Engineer: What is the target?

Analyst: A PIN domain-containing protein from Microcystis, or possibly one domain of it. The binder is a nanobody.

Engineer: Here are the sequences, each numbered sequentially along its chain.

Target: MNREPIVIDTNVFISFALSSTTTPALAVEYAINNFIILQSPATIGELVTKLLLPKFERYITLEQRRQLLVRILEISLLIRPTDHTEICRDRDDNKFLNLATSGEARYLITGDNDLLILQRYGKTEIVTPREFLKIVRR

Starting nanobody: QVQLQESGGGLVQAGGSLRLSCAVSGIIFFFTPLYWYRQAPGKQRELVAIINRYNTPDYADSAKGRFTISRDNTKNTVYLQMDNLKPEDTAVYYCNALKFGEQYWGQGTQVTVSS

This is the structural model for those sequences.
Amino acid sequence: MNREPIVIDTNVFISFALSSTTTPALAVEYAINNFIILQSPATIGELVTKLLLPKFERYITLEQRRQLLVRILEISLLIRPTDHTEICRDRDDNKFLNLATSGEARYLITGDNDLLILQRYGKTEIVTPREFLKIVRR
Amino acid sequence: QVQLQESGGGLVQAGGSLRLSCAVSGIIFFFTPLYWYRQAPGKQRELVAIINRYNTPDYADSAKGRFTISRDNTKNTVYLQMDNLKPEDTAVYYCNALKFGEQYWGQGTQVTVSS
Repeated sequence: MNREPIVIDTNVFISFALSSTTTPALAVEYAINNFIILQSPATIGELVTKLLLPKFERYITLEQRRQLLVRILEISLLIRPTDHTEICRDRDDNKFLNLATSGEARYLITGDNDLLILQRYGKTEIVTPREFLKIVRR
Repeated sequence: QVQLQESGGGLVQAGGSLRLSCAVSGIIFFFTPLYWYRQAPGKQRELVAIINRYNTPDYADSAKGRFTISRDNTKNTVYLQMDNLKPEDTAVYYCNALKFGEQYWGQGTQVTVSS
């Protein structure tokens, strides 16, 4: 089976880290098993920064969060967006849209209304975890 | 094609111990919580223990203090250490994983505790 690329918003990954049974967690689990998860240096940096915030210590220890990060990265395909001399992406630059375009992602899973209002960006469908699961489970 | 294979069951005297193993494939093991259930003759299948992806266990009341669930992420295996066994622990023990909201089961392994 030809696995398509997918991008997952950082906050959706955080929701997955905090629970195994919520809609965001199920969407991430489906994506991990059926899609090629894309990451860029920018999205990795944001995930590391947010997941290692001290406020999560009462739910999952720092070591558990580090282990989760390592395993997410192990299953991810690293994309380095093309570095052109043009000014692309600096004004409307959203690290997830840039990654999705560069990696030709089929979906971008997010709960961010600023991204969702676009509905589609190039070839990429922008969907909530619930919408994603509805599409792939028909 | 999630596959779960239990082993380690058998006949043991009351007060004895057994260690059950369950080998798992077809899932990304590290990310998946794992469960042990049991079913005694004529009874419904009941939860015994849970272990989440962070290696944090939770136990049914009947298992607390006597049973220990653990997982080895390098071997894709979940274990159930059962100590101080009683005749009422006699059952078929099942390993279980939840994937996409669906339960996947092994064939089970028989545990028989004689008085």

Where is the site?

Analyst: Mostly on target helices, around F16 and A17, E29 to N34, and Q64 to I75, with loop residues such as S20 and I60. Every structure and outcome here is a model's unverified prediction.

Engineer: The first candidate has F30S in CDR1. Which way does affinity move?

Analyst: Nowhere much, by prediction, so the starting design stays. The binder's ring lay against target Q67, L68 and R71, whereas serine has a backbone hydrogen bond with R71. Binder F100 also gains contact with target R137. The ring at position 30 seems dispensable.

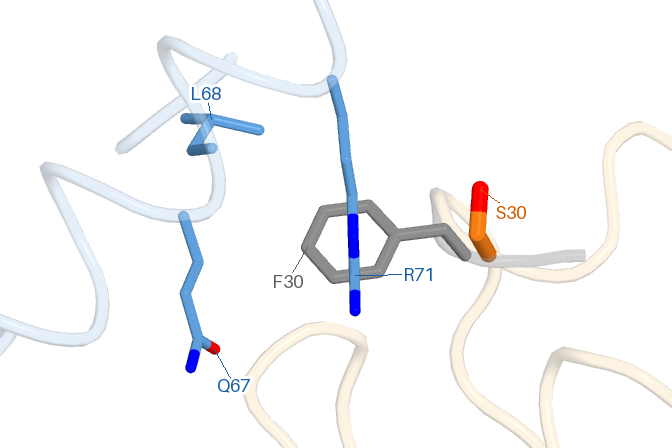
F30S beside target Q67, L68 and R71, with the old side chain gray, the new one orange and target residues blue. Each close-up shows one of several predicted models, with close polar atoms joined by dashes; only those that persist from model to model count as bonds in the text.

Engineer: Do R53V in CDR2 and K99N in CDR3 strengthen the hold?

Analyst: No, predicted binding gets far weaker, and both are dropped. Binder R53 rested on target F16 and hydrogen-bonded to its backbone, while K99 touched target N33. Valine cannot make that side-chain bond, but with two edits and no reliable pose, the cause is uncertain.

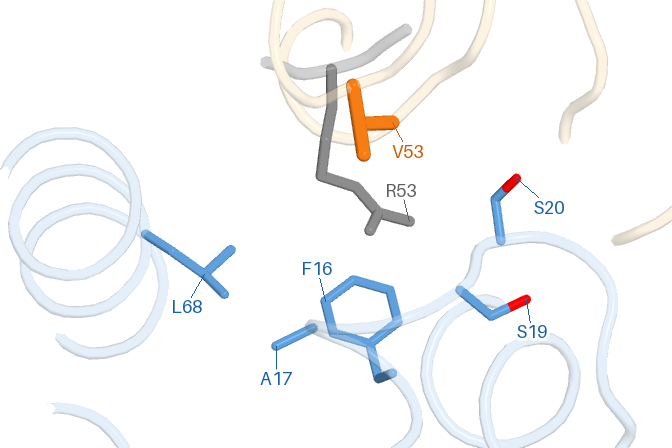
R53V, laid onto the earlier design's pose, near target F16, A17, S19, S20 and L68.

Engineer: Say what F100D in CDR3 does to the interaction.

Analyst: It tightens the modelled interaction, giving the best design so far. Phenylalanine lay against target E29, Y30 and N33, with a backbone bond to R137. Aspartate keeps Y30, moves the backbone bond to E29, and hydrogen-bonds to N33 and N34. Pairing with those amides plausibly outweighs the nearby negative charge of E29 and binder P33's lost contact with target S20.

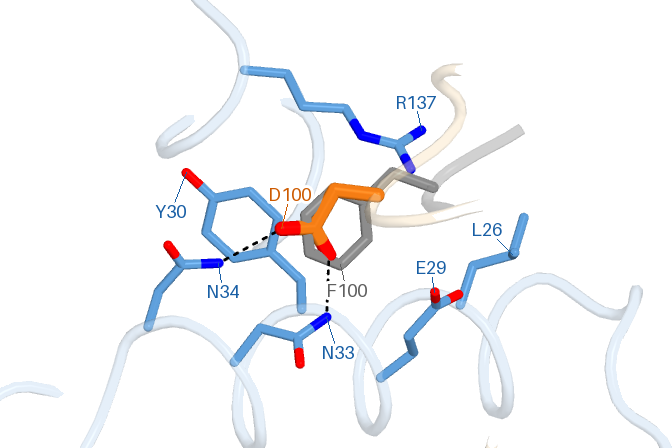
F100D among target L26, E29, Y30, N33, N34 and R137.

Engineer: Where does affinity go with F30E and R53M?

Analyst: Sharply downward in the prediction, so neither stays. No dependable pose shows what replaces the old contacts. Methionine lacks arginine's hydrogen-bond donors for the target's F16 backbone, though the glutamate could also be responsible.

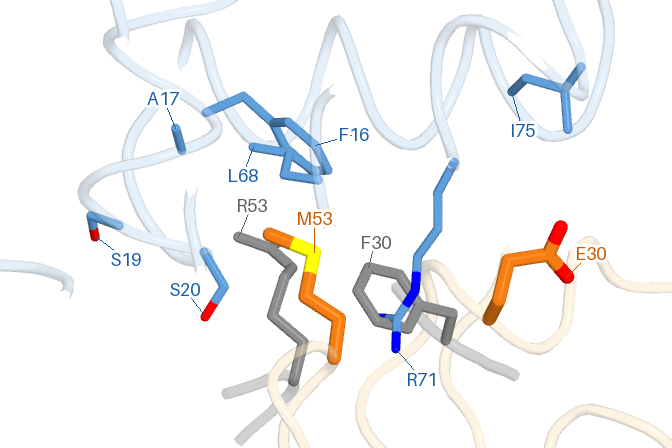
R53M and F30E with target F16, A17, S19, S20, L68, R71 and I75.

Engineer: Do F30W and the CDR3 edit L98V strengthen binding?

Analyst: No, computed binding stays roughly where it was, and neither is kept. Tryptophan retains only target R71 of phenylalanine's partners, and binder F31 loses contact with target L68 and R71. Leucine and valine both just graze target E29. Extra bulk at position 30 brings no apparent benefit.

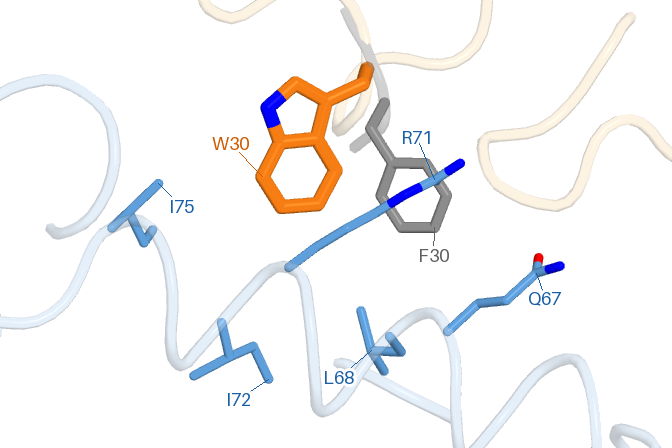
F30W near target Q67, L68, R71, I72 and I75.

Engineer: What does Y54A in CDR2 do?

Analyst: It greatly loosens the predicted interaction and is discarded. The binder's tyrosine hydrogen-bonded to the target's A17 backbone, nestled against I60 and Q64, and bonded to Q64 through its own backbone. Alanine yields no trustworthy pose, probably because a methyl group neither fills that space nor reaches A17.

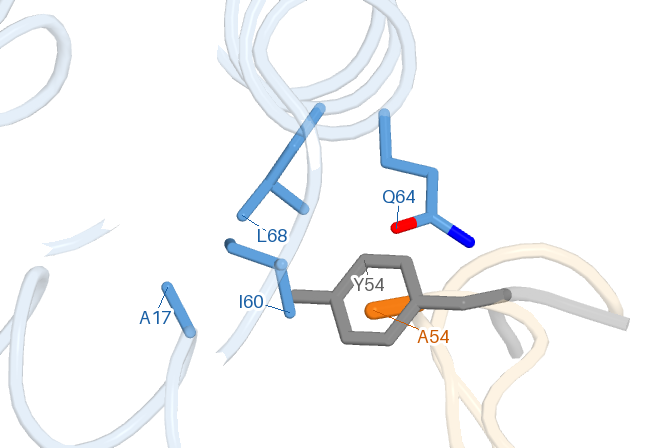
Y54A beside target A17, I60, Q64 and L68.

Engineer: Which way do Y54H and L98K move affinity?

Analyst: Upward, as modelled, and both enter the best design so far. Histidine, another ring that can donate a hydrogen bond, preserves tyrosine's contacts and adds target L68. Binder R53 gains a bond to the target's S19 backbone. Lysine only brushes target E29, as leucine did, though its opposite charge may help. Neither edit can be credited alone.

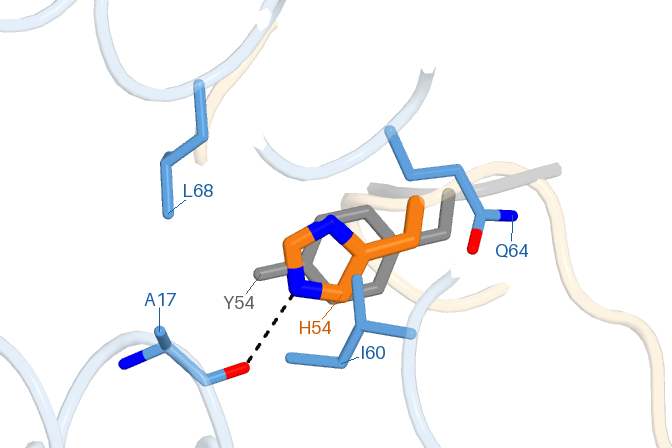
Y54H beside target A17, I60, Q64 and L68.

Engineer: Do I28N in CDR1 and T56N in CDR2 strengthen the hold?

Analyst: Yes, predicted binding strengthens, and both carry forward. Binder position 28 trades packing against target I32 for a hydrogen bond to N33. At 56, asparagine maintains threonine's hydrogen bond to target Q64. Amides suit these polar partners, but the two contributions cannot be separated.

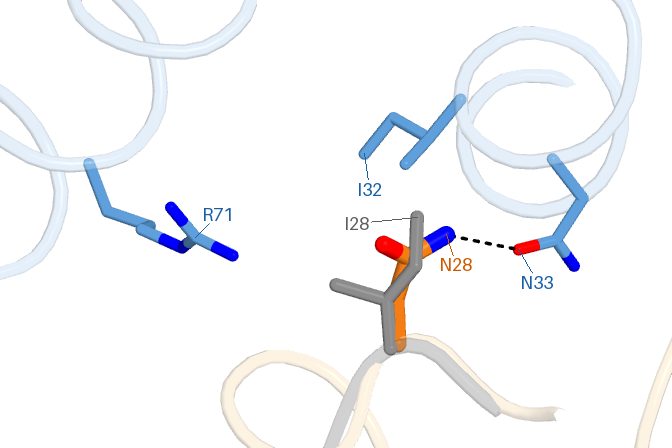
I28N near target I32, N33 and R71.

Engineer: Say what F30L and F31W do in CDR1.

Analyst: They loosen the computed interaction considerably, and both are set aside. Leucine keeps target R71, adding a backbone bond, but gives up Q67 and L68. Tryptophan meets the same largely hydrophobic patch as binder F31 did: target F16, I32, L68, R71, I72 and I75. Binder K99 and D100 stop packing against target N33. The larger ring may shift the fit, though that is not isolated.

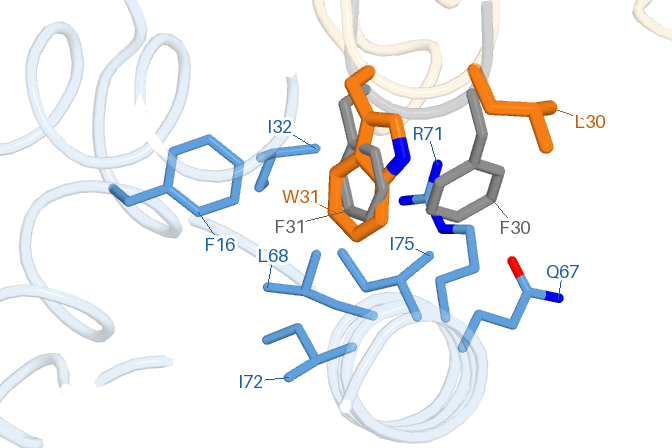
F31W and F30L with target F16, I32, Q67, L68, R71, I72 and I75.

Engineer: How does affinity move with F31V and D100E?

Analyst: Steeply downward, by prediction, so neither is retained. Valine reaches target F16, E29 and I32 but loses L68, R71, I72 and I75. Glutamate preserves aspartate's hydrogen bonds and adds a backbone bond to target R137. Binder F30, R53 and K99 also lose contacts. An underfilled hydrophobic patch is the likelier cause, although both edits are in play.

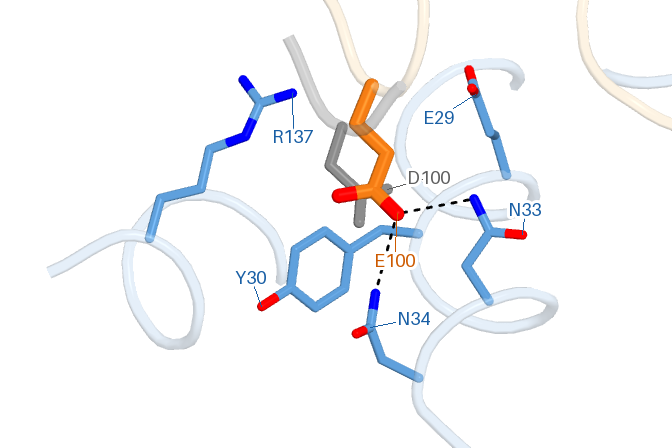
D100E among target E29, Y30, N33, N34 and R137.

Engineer: Does N55G in CDR2 strengthen binding?

Analyst: Yes, in the model, and this becomes the best design so far. Neither residue steadily touches the target, and binder R53 even loses a hydrogen bond to target S20, so contacts don't explain it. Glycine may ease the loop's turn.

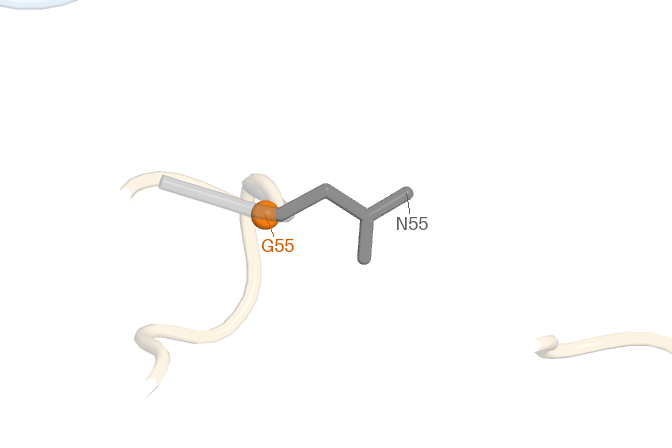
N55G, with no target residue close enough to draw.

Engineer: What does N56L do?

Analyst: It loosens the predicted interaction, so asparagine stays. The hydrogen bond to target Q64 disappears, and leucine merely skims target Y59 and Q64. Threonine also made that bond, suggesting this position needs a polar side chain.

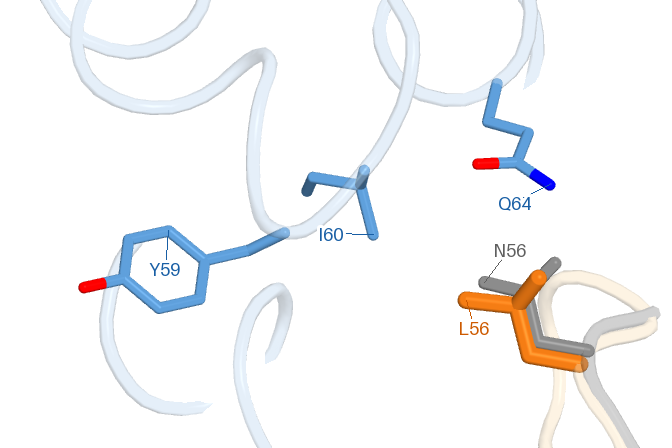
N56L near target Y59, I60 and Q64.

Engineer: Where do R53V and K99A take affinity?

Analyst: Far downward in the prediction, and both are dropped. Arginine bonded to the target's F16 and S19 backbones and lay against F16 and S20. Valine makes no lasting contact, and binder P33 loses target S20. Position 99 scarcely touches target E29 and N33 either way. That points toward arginine's loss, although it is never edited alone.

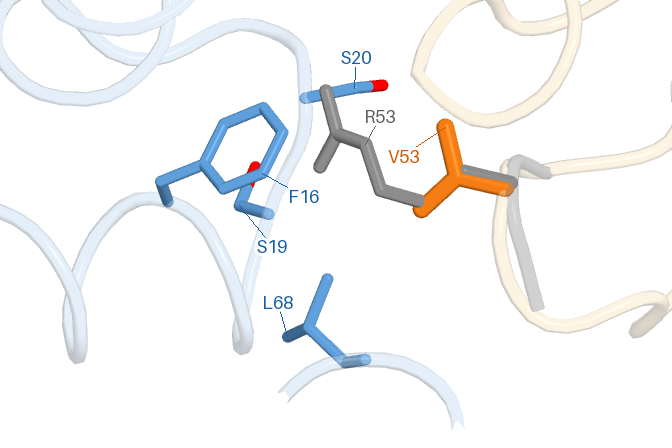
R53V near target F16, S19, S20 and L68.

Engineer: Does Q103E in CDR3 strengthen the hold?

Analyst: No, expected binding is about the same, and the edit is not kept. Neither side chain consistently contacts the target, so the added charge presumably has little to act on.

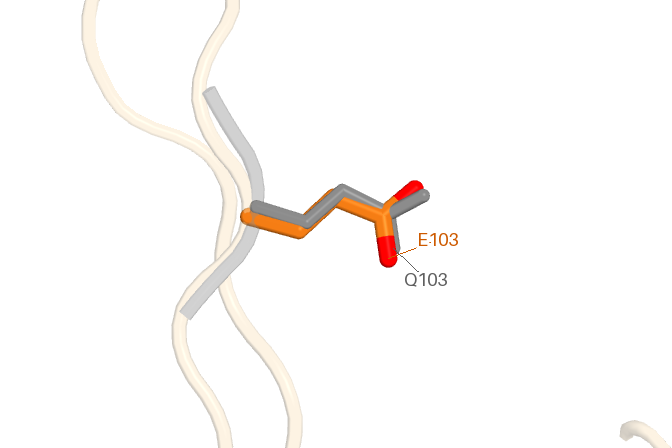
Q103E, with no target residue close enough to draw.

Engineer: Say what F31D does to the interaction.

Analyst: It loosens the modelled interaction severely and is rejected. The binder's phenylalanine filled the patch around target F16, I32, L68, I72 and I75, while aspartate gives no credible pose. Losing the ring and bringing a charge to that greasy surface is probably costly.

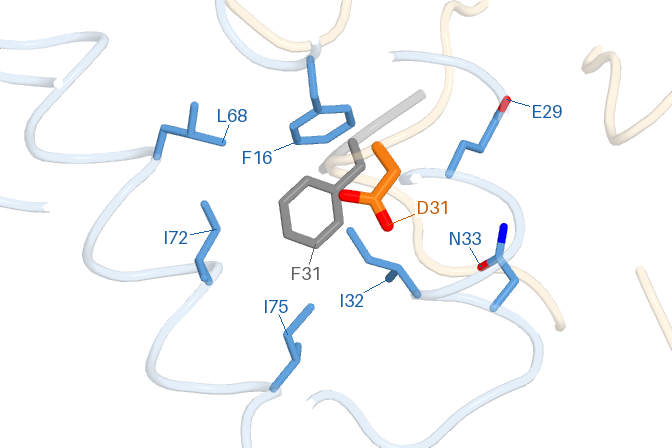
F31D among target F16, E29, I32, N33, L68, I72 and I75.

Engineer: Which design is best overall?

Analyst: The one carrying I28N, Y54H, N55G, T56N, L98K and F100D. It is predicted to bind far better than the start, with a confidently modelled interface.

Final nanobody: QVQLQESGGGLVQAGGSLRLSCAVSGINFFFTPLYWYRQAPGKQRELVAIINRHGNPDYADSAKGRFTISRDNTKNTVYLQMDNLKPEDTAVYYCNAKKDGEQYWGQGTQVTVSS

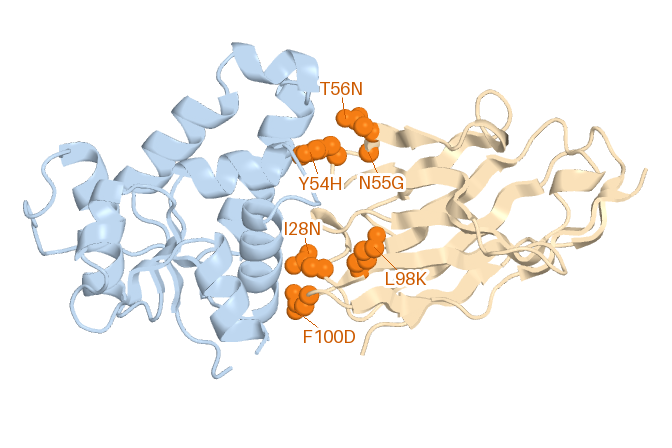
The final complex, with the target pale blue, the binder pale orange and side chains that differ from the start as orange spheres.

Engineer: So what does this target want from a binder?

Analyst: The predictions favor phenylalanine at binder position 31 for the hydrophobic patch, arginine at 53 for the target's F16 and S19 backbones, and a hydrogen-bonding ring at 54 reaching target A17. They also favor a polar group at 56 for target Q64, aspartate at 100 for target N33 and N34, and glycine at 55. Binder positions 30 and 103 look more forgiving. The predictions argue against aspartate at 31, alanine at 54 and leucine at 56 and, less certainly because those edits come in pairs, against resizing F31 or replacing R53 with a nonpolar residue.